# Fitting a nanobody to a nonpolar patch on TM_1254

How can a protein hold a surface that mixes nonpolar side chains, exposed backbone and acidic groups? Covering hydrocarbon releases water favorably, but burying a polar group is costly unless it finds a partner. A site on the phosphorylated carbohydrates phosphatase TM_1254, from Bacillota, posed this problem for a ranked series of nanobody variants. All structures and binding effects here were computed, not measured.

Target sequence: MDGVLFDTERMYQQTWREIAEERGIKLGDGFTKAISGTSGSGMARVLEEWYQVKDGAEIARECMERMEKKLSIHVPVKEGVREILGFFQERGVLLAVASSSSVEQIEANLRGSGIREYFTAVTSGSEVERGKPAPDIFLRAAEKIGCRPEECFVFEDSVNGVRAGIRAGCATIMVPDLIEAPPEIRPGCLAVCSSLSEALQVCR

Starting nanobody, numbered sequentially like the target: EVQLVESGGGLVQPGRSLTLSCAASGFTVSDYQMGWYRQAPGKQRELVAAILGDDTFYADSVKGRFTISRDNAKNSIYLQMNSLRPEDTALYYCAAGLIRRLRLYWGQGTQVTVSS

Co-folded model of the target and the binder:
């Protein structure tokens, strides 16, 4: 979802900087890489280190509150999203969202952008015991749409998401967002595309 | 017609070696991601090794023991399996990722059994 369907990772990065500026903290080089792909206690530890606070969860909650407000005004759809969803719909391809976000946030973003109707199912990270890079979320998503994992394609922007897709036995296409594809992960992917527009061109 | 035909499976003792082969037809192996997957009874099918261009990928459980290779003249890929362990026992599948068809193609599988 984030970094694939929606340009929300850039909104997160700006929001982190806004919070830091208000607290008189300079987020140096490396913060974007350190925070990207983190969640839960891992994210809290990064925030504690970089914001020099005792409670990284408080910084995370503040960011989430600001993000909810920003997203209620506008949900930024990434290049090629509407085109590739239309392409799959015309061919009867079943579509699912698998995201570490809450169900409420997933649904709000899908409805706020007008693309909810393309998707047969939504799977939140809260529904599975193990988060990415464990395969659990993609196995659950495949089950919800009635498909075997080896019949499914995963589109992911993150290294942990790509690993989860590979471990699920899904054909995994990486569409990097803020973080480039590491050399060691590339041959495990079916393809690495710069955008969903490029992914669509390759599929034609 | 895309076809993948595996061969080379069998029963081997722990610590021994085995070479799997996959002959491809209907496409050129050097143009696409090729891989070896395995599936033990009751387990999910897992990617063991893959090759794309000159780059290779290995699952952590086989790194240093297994080697994937490609022979463009024979339109084939291979999996050299060294230092085999009982946990390597599985049905091994050749797979081709034909991105232009948005499809993984599978062979029928070849059984590898490692037992003392």
């Amino acid at each position: 979802m984030d970094g694939v369907l929606f340009d929300t990772e850039r909104m997160y990065q700006q929001t982190w900087r806004e919070i830091a500026e208000e607290r008189g903290i300079k987020l140096g080089d490396g913060f974007t890489k350190a925070i990207s792909g983190t969640s839960g206690s891992g994210m809290a530890r990064v925030l504690e280190e970089w914001y020099q606070v005792k409670d990284g969860a408080e910084i995370a909650r503040e960011c989430m509150e600001r993000m909810e407000k920003k997203l209620s005004i506008h949900v930024p759809v990434k290049e090629g999203v509407r085109e590739i969803l239309g392409f799959f719909q015309e061919r009867g391809v079943l579509l699912a969202v698998a995201s570490s976000s809450s169900v409420e946030q997933i649904e709000a973003n899908l409805r706020g952008s007008g693309i909810r109707e393309y998707f047969t199912a939504v799977t939140s990270g809260s529904e599975v015991e193990r988060g990415k890079p464990a395969p659990d979320i993609f196995l659950r998503a495949a089950e919800k749409i009635g498909c075997r994992p080896e019949e499914c394609f995963v589109f992911e922007d993150s290294v942990n998401g790509v690993r989860a897709g590979i471990r699920a036995g899904c054909a995994t296409i990486m569409v990097p967002d803020l973080i480039e594809a590491p050399p060691e992960i590339r041959p495990g992917c079916l393809a690495v595309c710069s955008s969903l527009s490029e992914a669509l061109q390759v599929c034609r | 017609e895309v076809q993948l035909v595996e061969s080379g499976g069998g029963l081997v003792q722990p610590g021994r070696s085995l070479t799997l082969s996959c002959a491809a037809s209907g496409f050129t192996v050097s143009d696409y991601q090729m891989g070896w997957y395995r599936q033990a009874p009751g387990k999910q099918r897992e990617l063991v090794a893959a090759i794309l261009g000159d780059d290779t990928f290995y699952a952590d459980s086989v790194k240093g023991r297994f080697t994937i290779s490609r022979d463009n003249a024979k339109n084939s890929i291979y999996l050299q399996m060294n230092s085999l362990r009982p946990e390597d026992t599985a049905l091994y599948y050749c797979a081709a990722g034909l991105i232009r068809r948005l499809r993984l193609y599978w062979g029928q599988g070849t059984q590898v059994t490692v037992s003392s």

In the starting model, the binder's CDR1 and CDR2 loops met the target around Pro187 and Gly188. CDR3 covered a nonpolar patch including target Phe153, Ile173 and Leu190, while the framework reached target Glu150. Each candidate was made from the template, meaning the best design so far.

## Candidate 1

Q33R/F57Y/L104M reduced predicted binding. In the template, binder Gln33 hydrogen-bonded to the backbone of target Pro187, Gly188 and Cys189, while binder Phe57 and Leu104 supplied nonpolar packing. The candidate could not be placed reliably, and the loss could not be assigned to one edit.

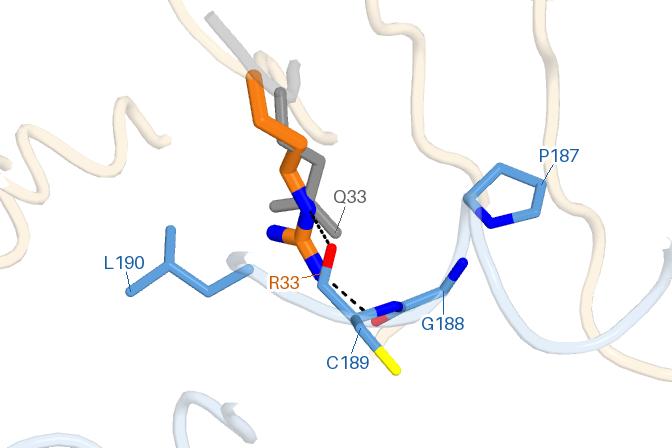
Q33R beside target Pro187 to Leu190, with the old side chain gray, the new one orange and target residues blue. Here and below, any dashes link polar atoms that lie close in one sampled model; the text follows the consensus of the predictions, so the two can differ.

## Candidate 2

With F57D/I99E/R103I, predicted binding was greatly reduced. Binder Phe57 had covered target Ile166, Pro187 and Gly188, and binder Ile99 had rested against target Ile173, Leu190, Ala191 and Val202. No dependable pose emerged, but burying carboxylates against such surfaces would probably be costly.

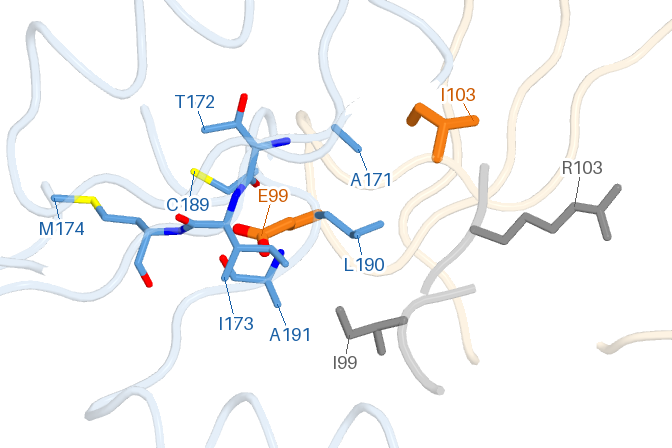
I99E/R103I laid onto the template's pose, near target Ala171, Ile173 and Leu190.

## Candidate 3

T56N alone sharply reduced predicted binding. Binder Thr56, in CDR2, had only grazed target Pro187, so its contacts did not explain the result, and the new placement was uncertain. Threonine's branched side chain may have supported the loop's shape.

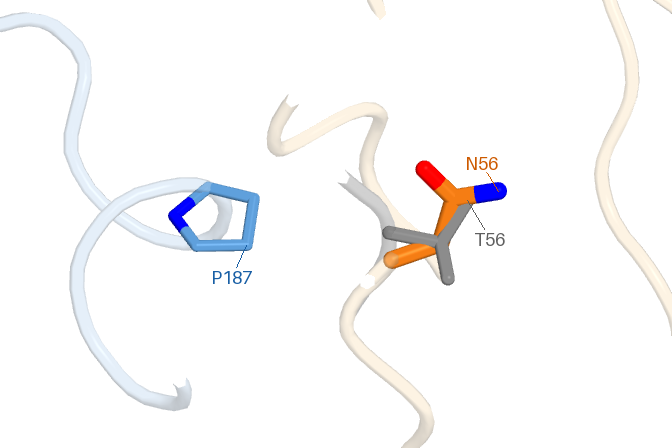
T56N overlaid on the template's pose, beside target Pro187.

## Candidate 4

A50G/G97A/L98E greatly reduced predicted binding, leaving no trustworthy pose. Binder Ala50 had lightly touched target Pro187, and binder Gly97 and Leu98 had skimmed target Leu190. Such marginal contacts gave no clear explanation, and the edits' effects could not be separated.

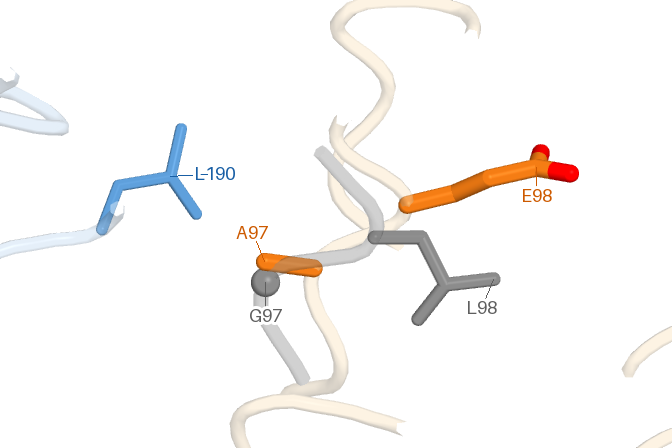
G97A/L98E near target Leu190.

## Candidate 5

After Q33I/L98V, predicted binding was much reduced. Isoleucine's side chain could not replace binder Gln33's hydrogen bonds to the target backbone. That was a plausible cause, although the complex was poorly defined and the valine in CDR3 may have contributed.

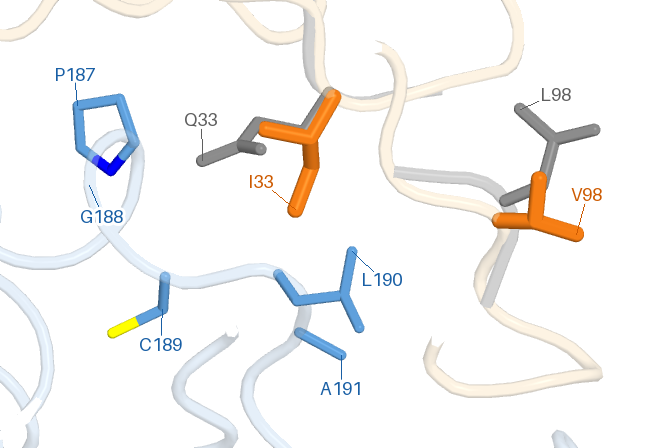
Q33I/L98V superimposed on the template's pose, with target Pro187 to Ala191.

## Candidate 6

The pair A50R/L104D strongly reduced predicted binding. Binder Ala50, near target Pro187, became long and charged, while binder Leu104, which had packed against target Ala171, became acidic. Either charge might have been hard to accommodate, but no reliable pose showed which.

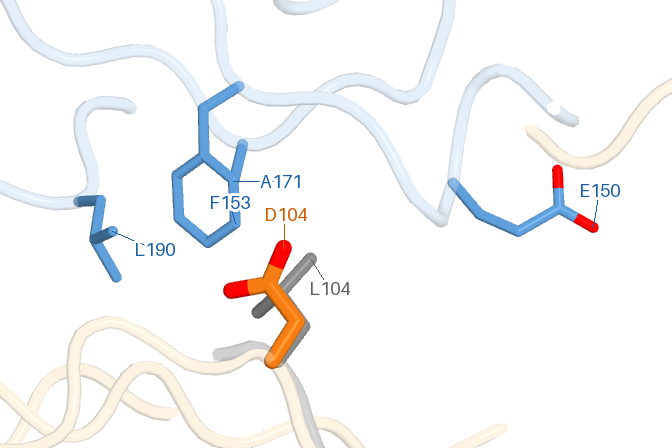
L104D laid onto the template's pose, among target Glu150, Phe153, Ala171 and Leu190.

## Candidate 7

L98D improved predicted binding, and this candidate became the template. Both side chains at this CDR3 position only brushed target Leu190, so no new contact there explained the gain. Aspartate may have suited a solvent-facing position or stabilized the arginine-rich loop.

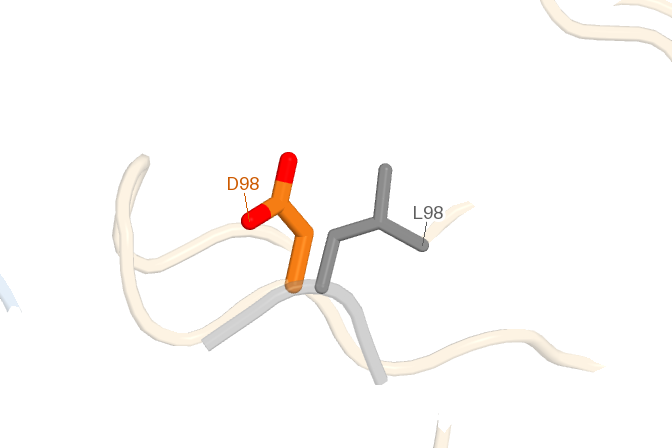
L98D, with no target residue close enough to be drawn.

## Candidate 8

Q33M/R100Y/R103M left predicted binding greatly reduced and the pose uncertain. Methionine could not reproduce binder Gln33's remaining hydrogen bond, to the backbone of target Pro187. The two CDR3 arginines had made only glancing contacts, though losing their charges could also have mattered.

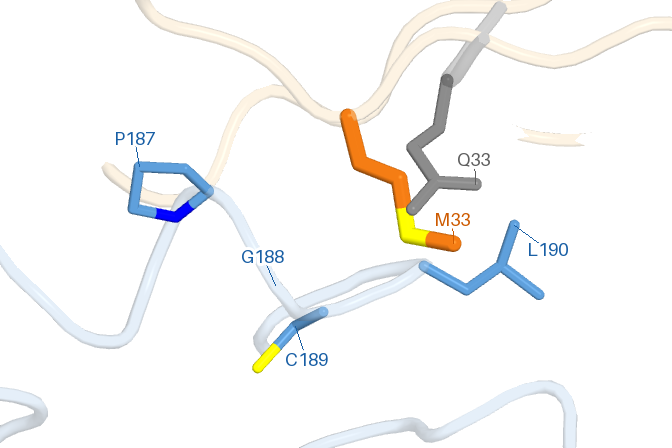
Q33M beside target Pro187, Gly188, Cys189 and Leu190.

## Candidate 9

For F57L/I99Q, predicted binding was sharply reduced. The binder lost its aromatic ring over target Ile166 and Pro187, and gained an amide where its Ile99 had met target Ile173, Leu190 and Val202. Poorer nonpolar packing was a reasonable inference, though no firm model supported it.

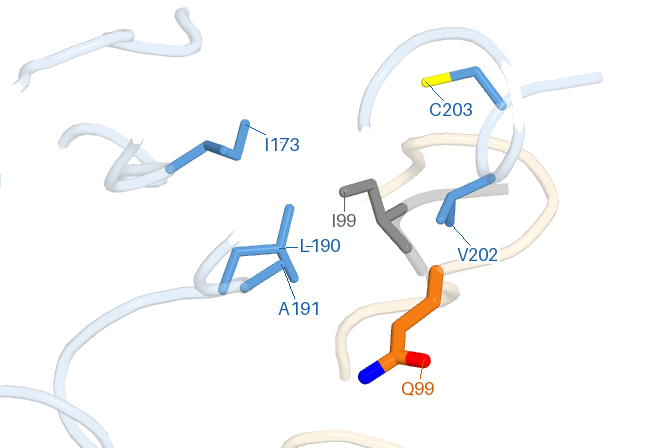
I99Q overlaid on the template's pose, near target Ile173, Leu190 and Val202.

## Candidate 10

D55W/R100A greatly reduced predicted binding. Binder Asp55 had leaned on target Pro187, and binder Arg100 had just reached target Val202 and Cys203. With the pose unresolved, crowding by tryptophan and loss of the arginine both remained possible causes.

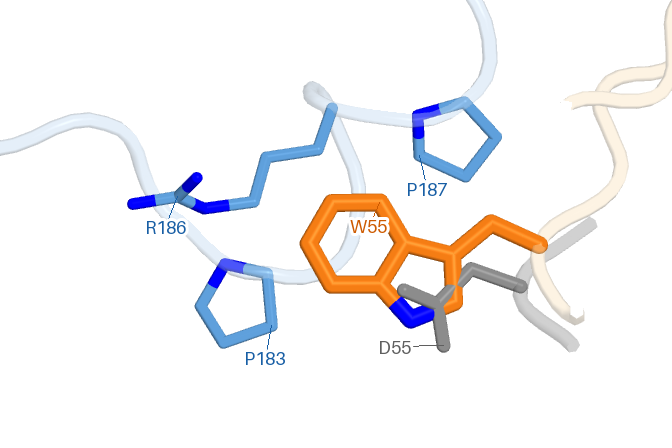
D55W near target Pro183, Arg186 and Pro187.

## Candidate 11

The single edit G97V strongly reduced predicted binding. Binder Gly97 had sat at the start of CDR3, scarcely touching target Leu190. Branched valine may have been too bulky there or distorted the loop; no convincing complex was obtained.

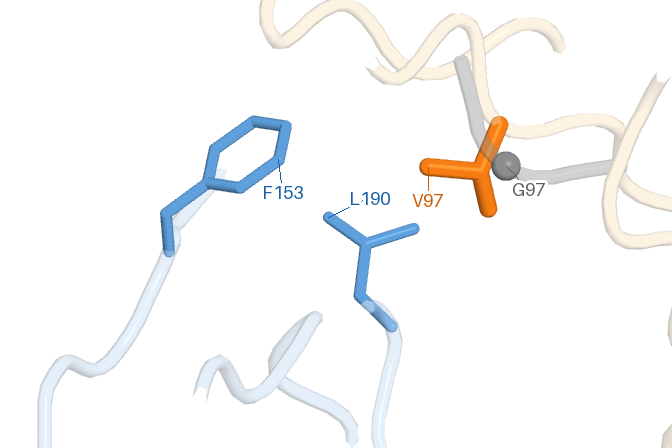
G97V beside target Phe153 and Leu190.

## Candidate 12

With R100I, predicted binding was reduced. Isoleucine kept the same faint contact with target Val202 and Cys203 that binder Arg100 had made. The loss therefore suggested a preference for a charged or flexible side chain at this peripheral position.

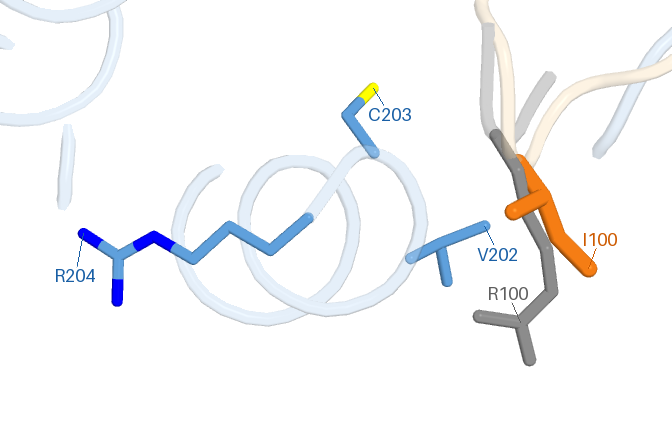
R100I near target Val202, Cys203 and Arg204.

## Candidate 13

Q33N/D54G reduced predicted binding by a wide margin and gave no dependable placement. Asparagine kept the amide of binder Gln33 but may have been too short to reach the backbone of target Pro187. Binder Asp54 had no consistent target contact, although glycine could have loosened CDR2.

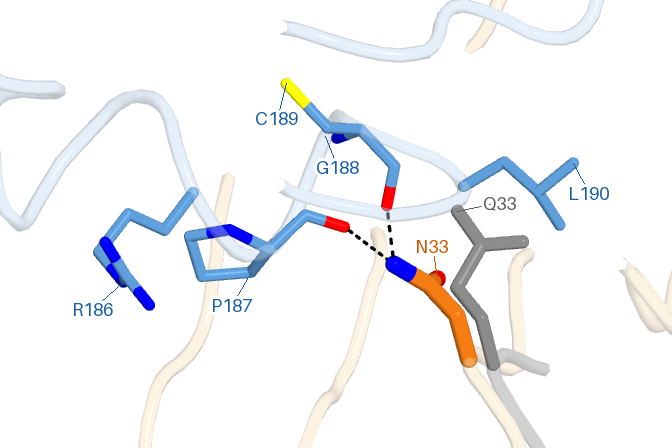
Q33N alongside target Arg186 to Leu190.

## Candidate 14

F57W/L104I improved predicted binding, and both edits entered the template. Binder Trp57 covered target Ile166, Pro187 and Gly188, as phenylalanine had, but with a larger ring system. Binder Ile104 retained the contact with target Ala171 and added target Phe153. Either edit could have improved the nonpolar fit.

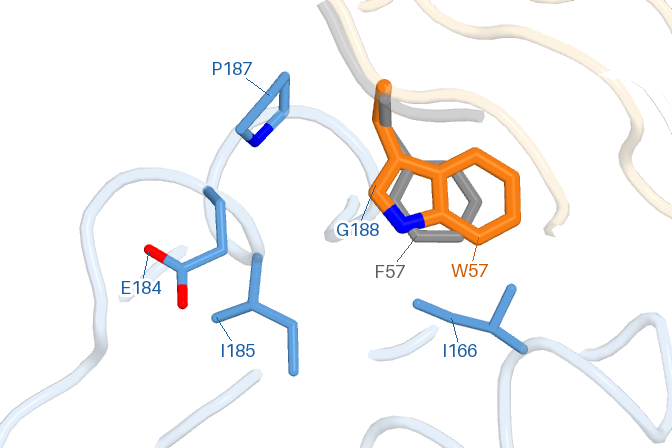
F57W with target Ile166, Pro187 and Gly188.

## Candidate 15

Following G97E/R100N/I104V, predicted binding was greatly reduced. The edits put an acid near target Leu190, removed a peripheral positive charge, and shortened the side chain lying against target Phe153 and Ala171. Any could have hurt, and the pose was too uncertain to distinguish them.

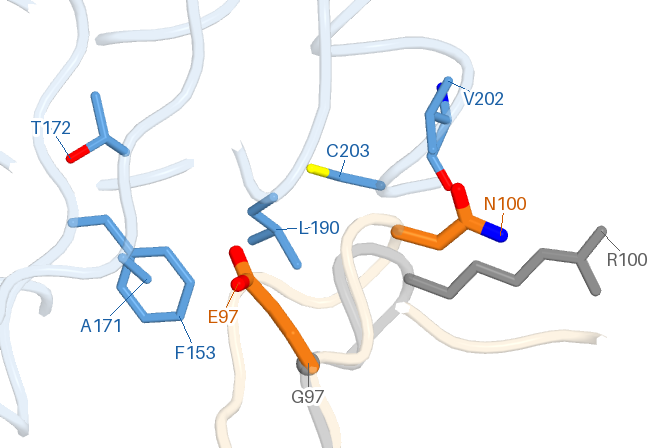
G97E/R100N laid onto the template's pose, near target Phe153, Leu190, Val202 and Cys203.

## Candidate 16

Together, A50L/D55S/G97A improved predicted binding and were carried forward. Binder Leu50 and Ala97 turned light touches into packing against target Gly188 and Leu190, respectively, while binder Ser55 stayed against target Pro187.

Contacts also shifted elsewhere. Binder Tyr37 gained packing against target Glu150 and a hydrogen bond to the backbone of target Gly169. Binder Gln33 exchanged its bond to target Pro187 for packing against target Leu190. Binder Gln44 and Leu52 lost their contacts with target Leu139 and Pro187, respectively. Filling small gaps may have resettled the interface, but no edit could be credited alone. G97A had also appeared in candidate 4, a reminder that a losing combination does not condemn every member.

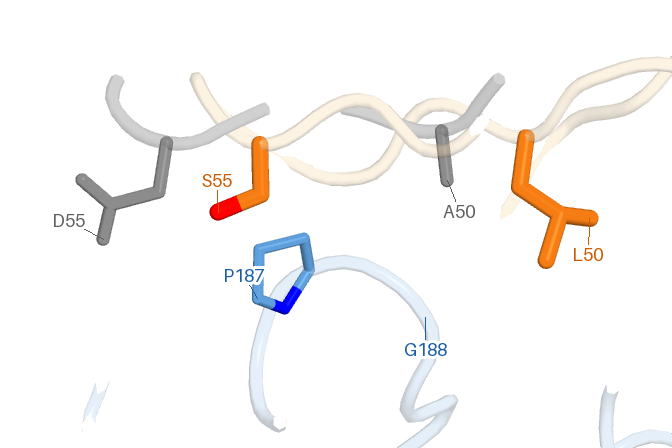
A50L/D55S beside target Pro187 and Gly188.

## Candidate 17

R100K left predicted binding essentially unchanged, so the template kept Arg100. Both side chains only skirted target Val202, Cys203 and Arg204. Set beside R100I, this suggested that a long, positively charged side chain mattered more than arginine's particular shape.

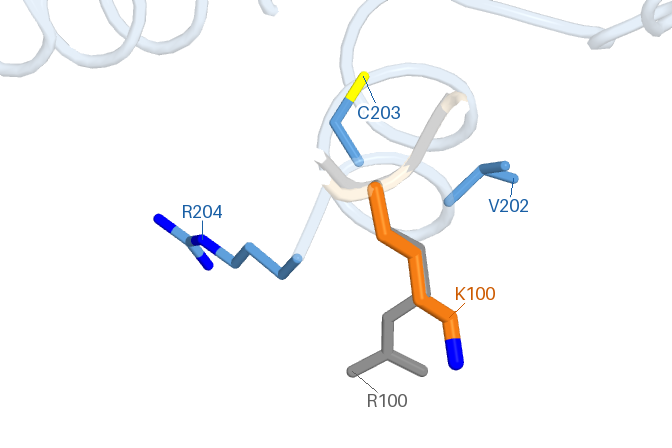
R100K near target Val202, Cys203 and Arg204.

## The final design

Candidate 16 was the best overall, carrying A50L/D55S/F57W/G97A/L98D/L104I. Its predicted binding was greatly improved over the start, and its interface was modelled with confidence.

Final sequence: EVQLVESGGGLVQPGRSLTLSCAASGFTVSDYQMGWYRQAPGKQRELVALILGDSTWYADSVKGRFTISRDNAKNSIYLQMNSLRPEDTALYYCAAADIRRLRIYWGQGTQVTVSS

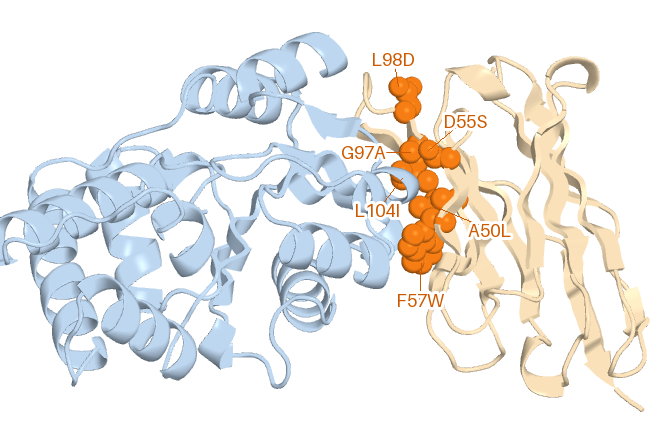
The final complex, with the target pale blue, the binder pale orange and side chains that differ from the start as orange spheres.

## What this target wants from a binder

The predictions favored nonpolar packing in two areas. Around target Ile166, Pro187 and Gly188, the best binder used a large aromatic at position 57, supported by leucine at 50 and a small residue at 55. In CDR3, binder Ala97 and Ile99 shared target Leu190, with Ile99 also reaching target Ile173 and Val202, while binder Leu102 and Ile104 covered target Phe153.

Polar groups completed the modelled fit. Binder Gln33 hydrogen-bonded to the backbone of target Gly188 and Cys189, binder Tyr37 to the backbone of target Gly169, and binder Trp106 to target Glu151. At the binder's margins, single edits supported threonine at 56, aspartate at 98 and arginine or lysine at 100.

The predictions disfavored asparagine at binder position 56, valine at 97 and isoleucine at 100. They also argued against replacing Gln33, making position 99 polar, or putting acids at 57 or 104, although those warnings came only from combined edits.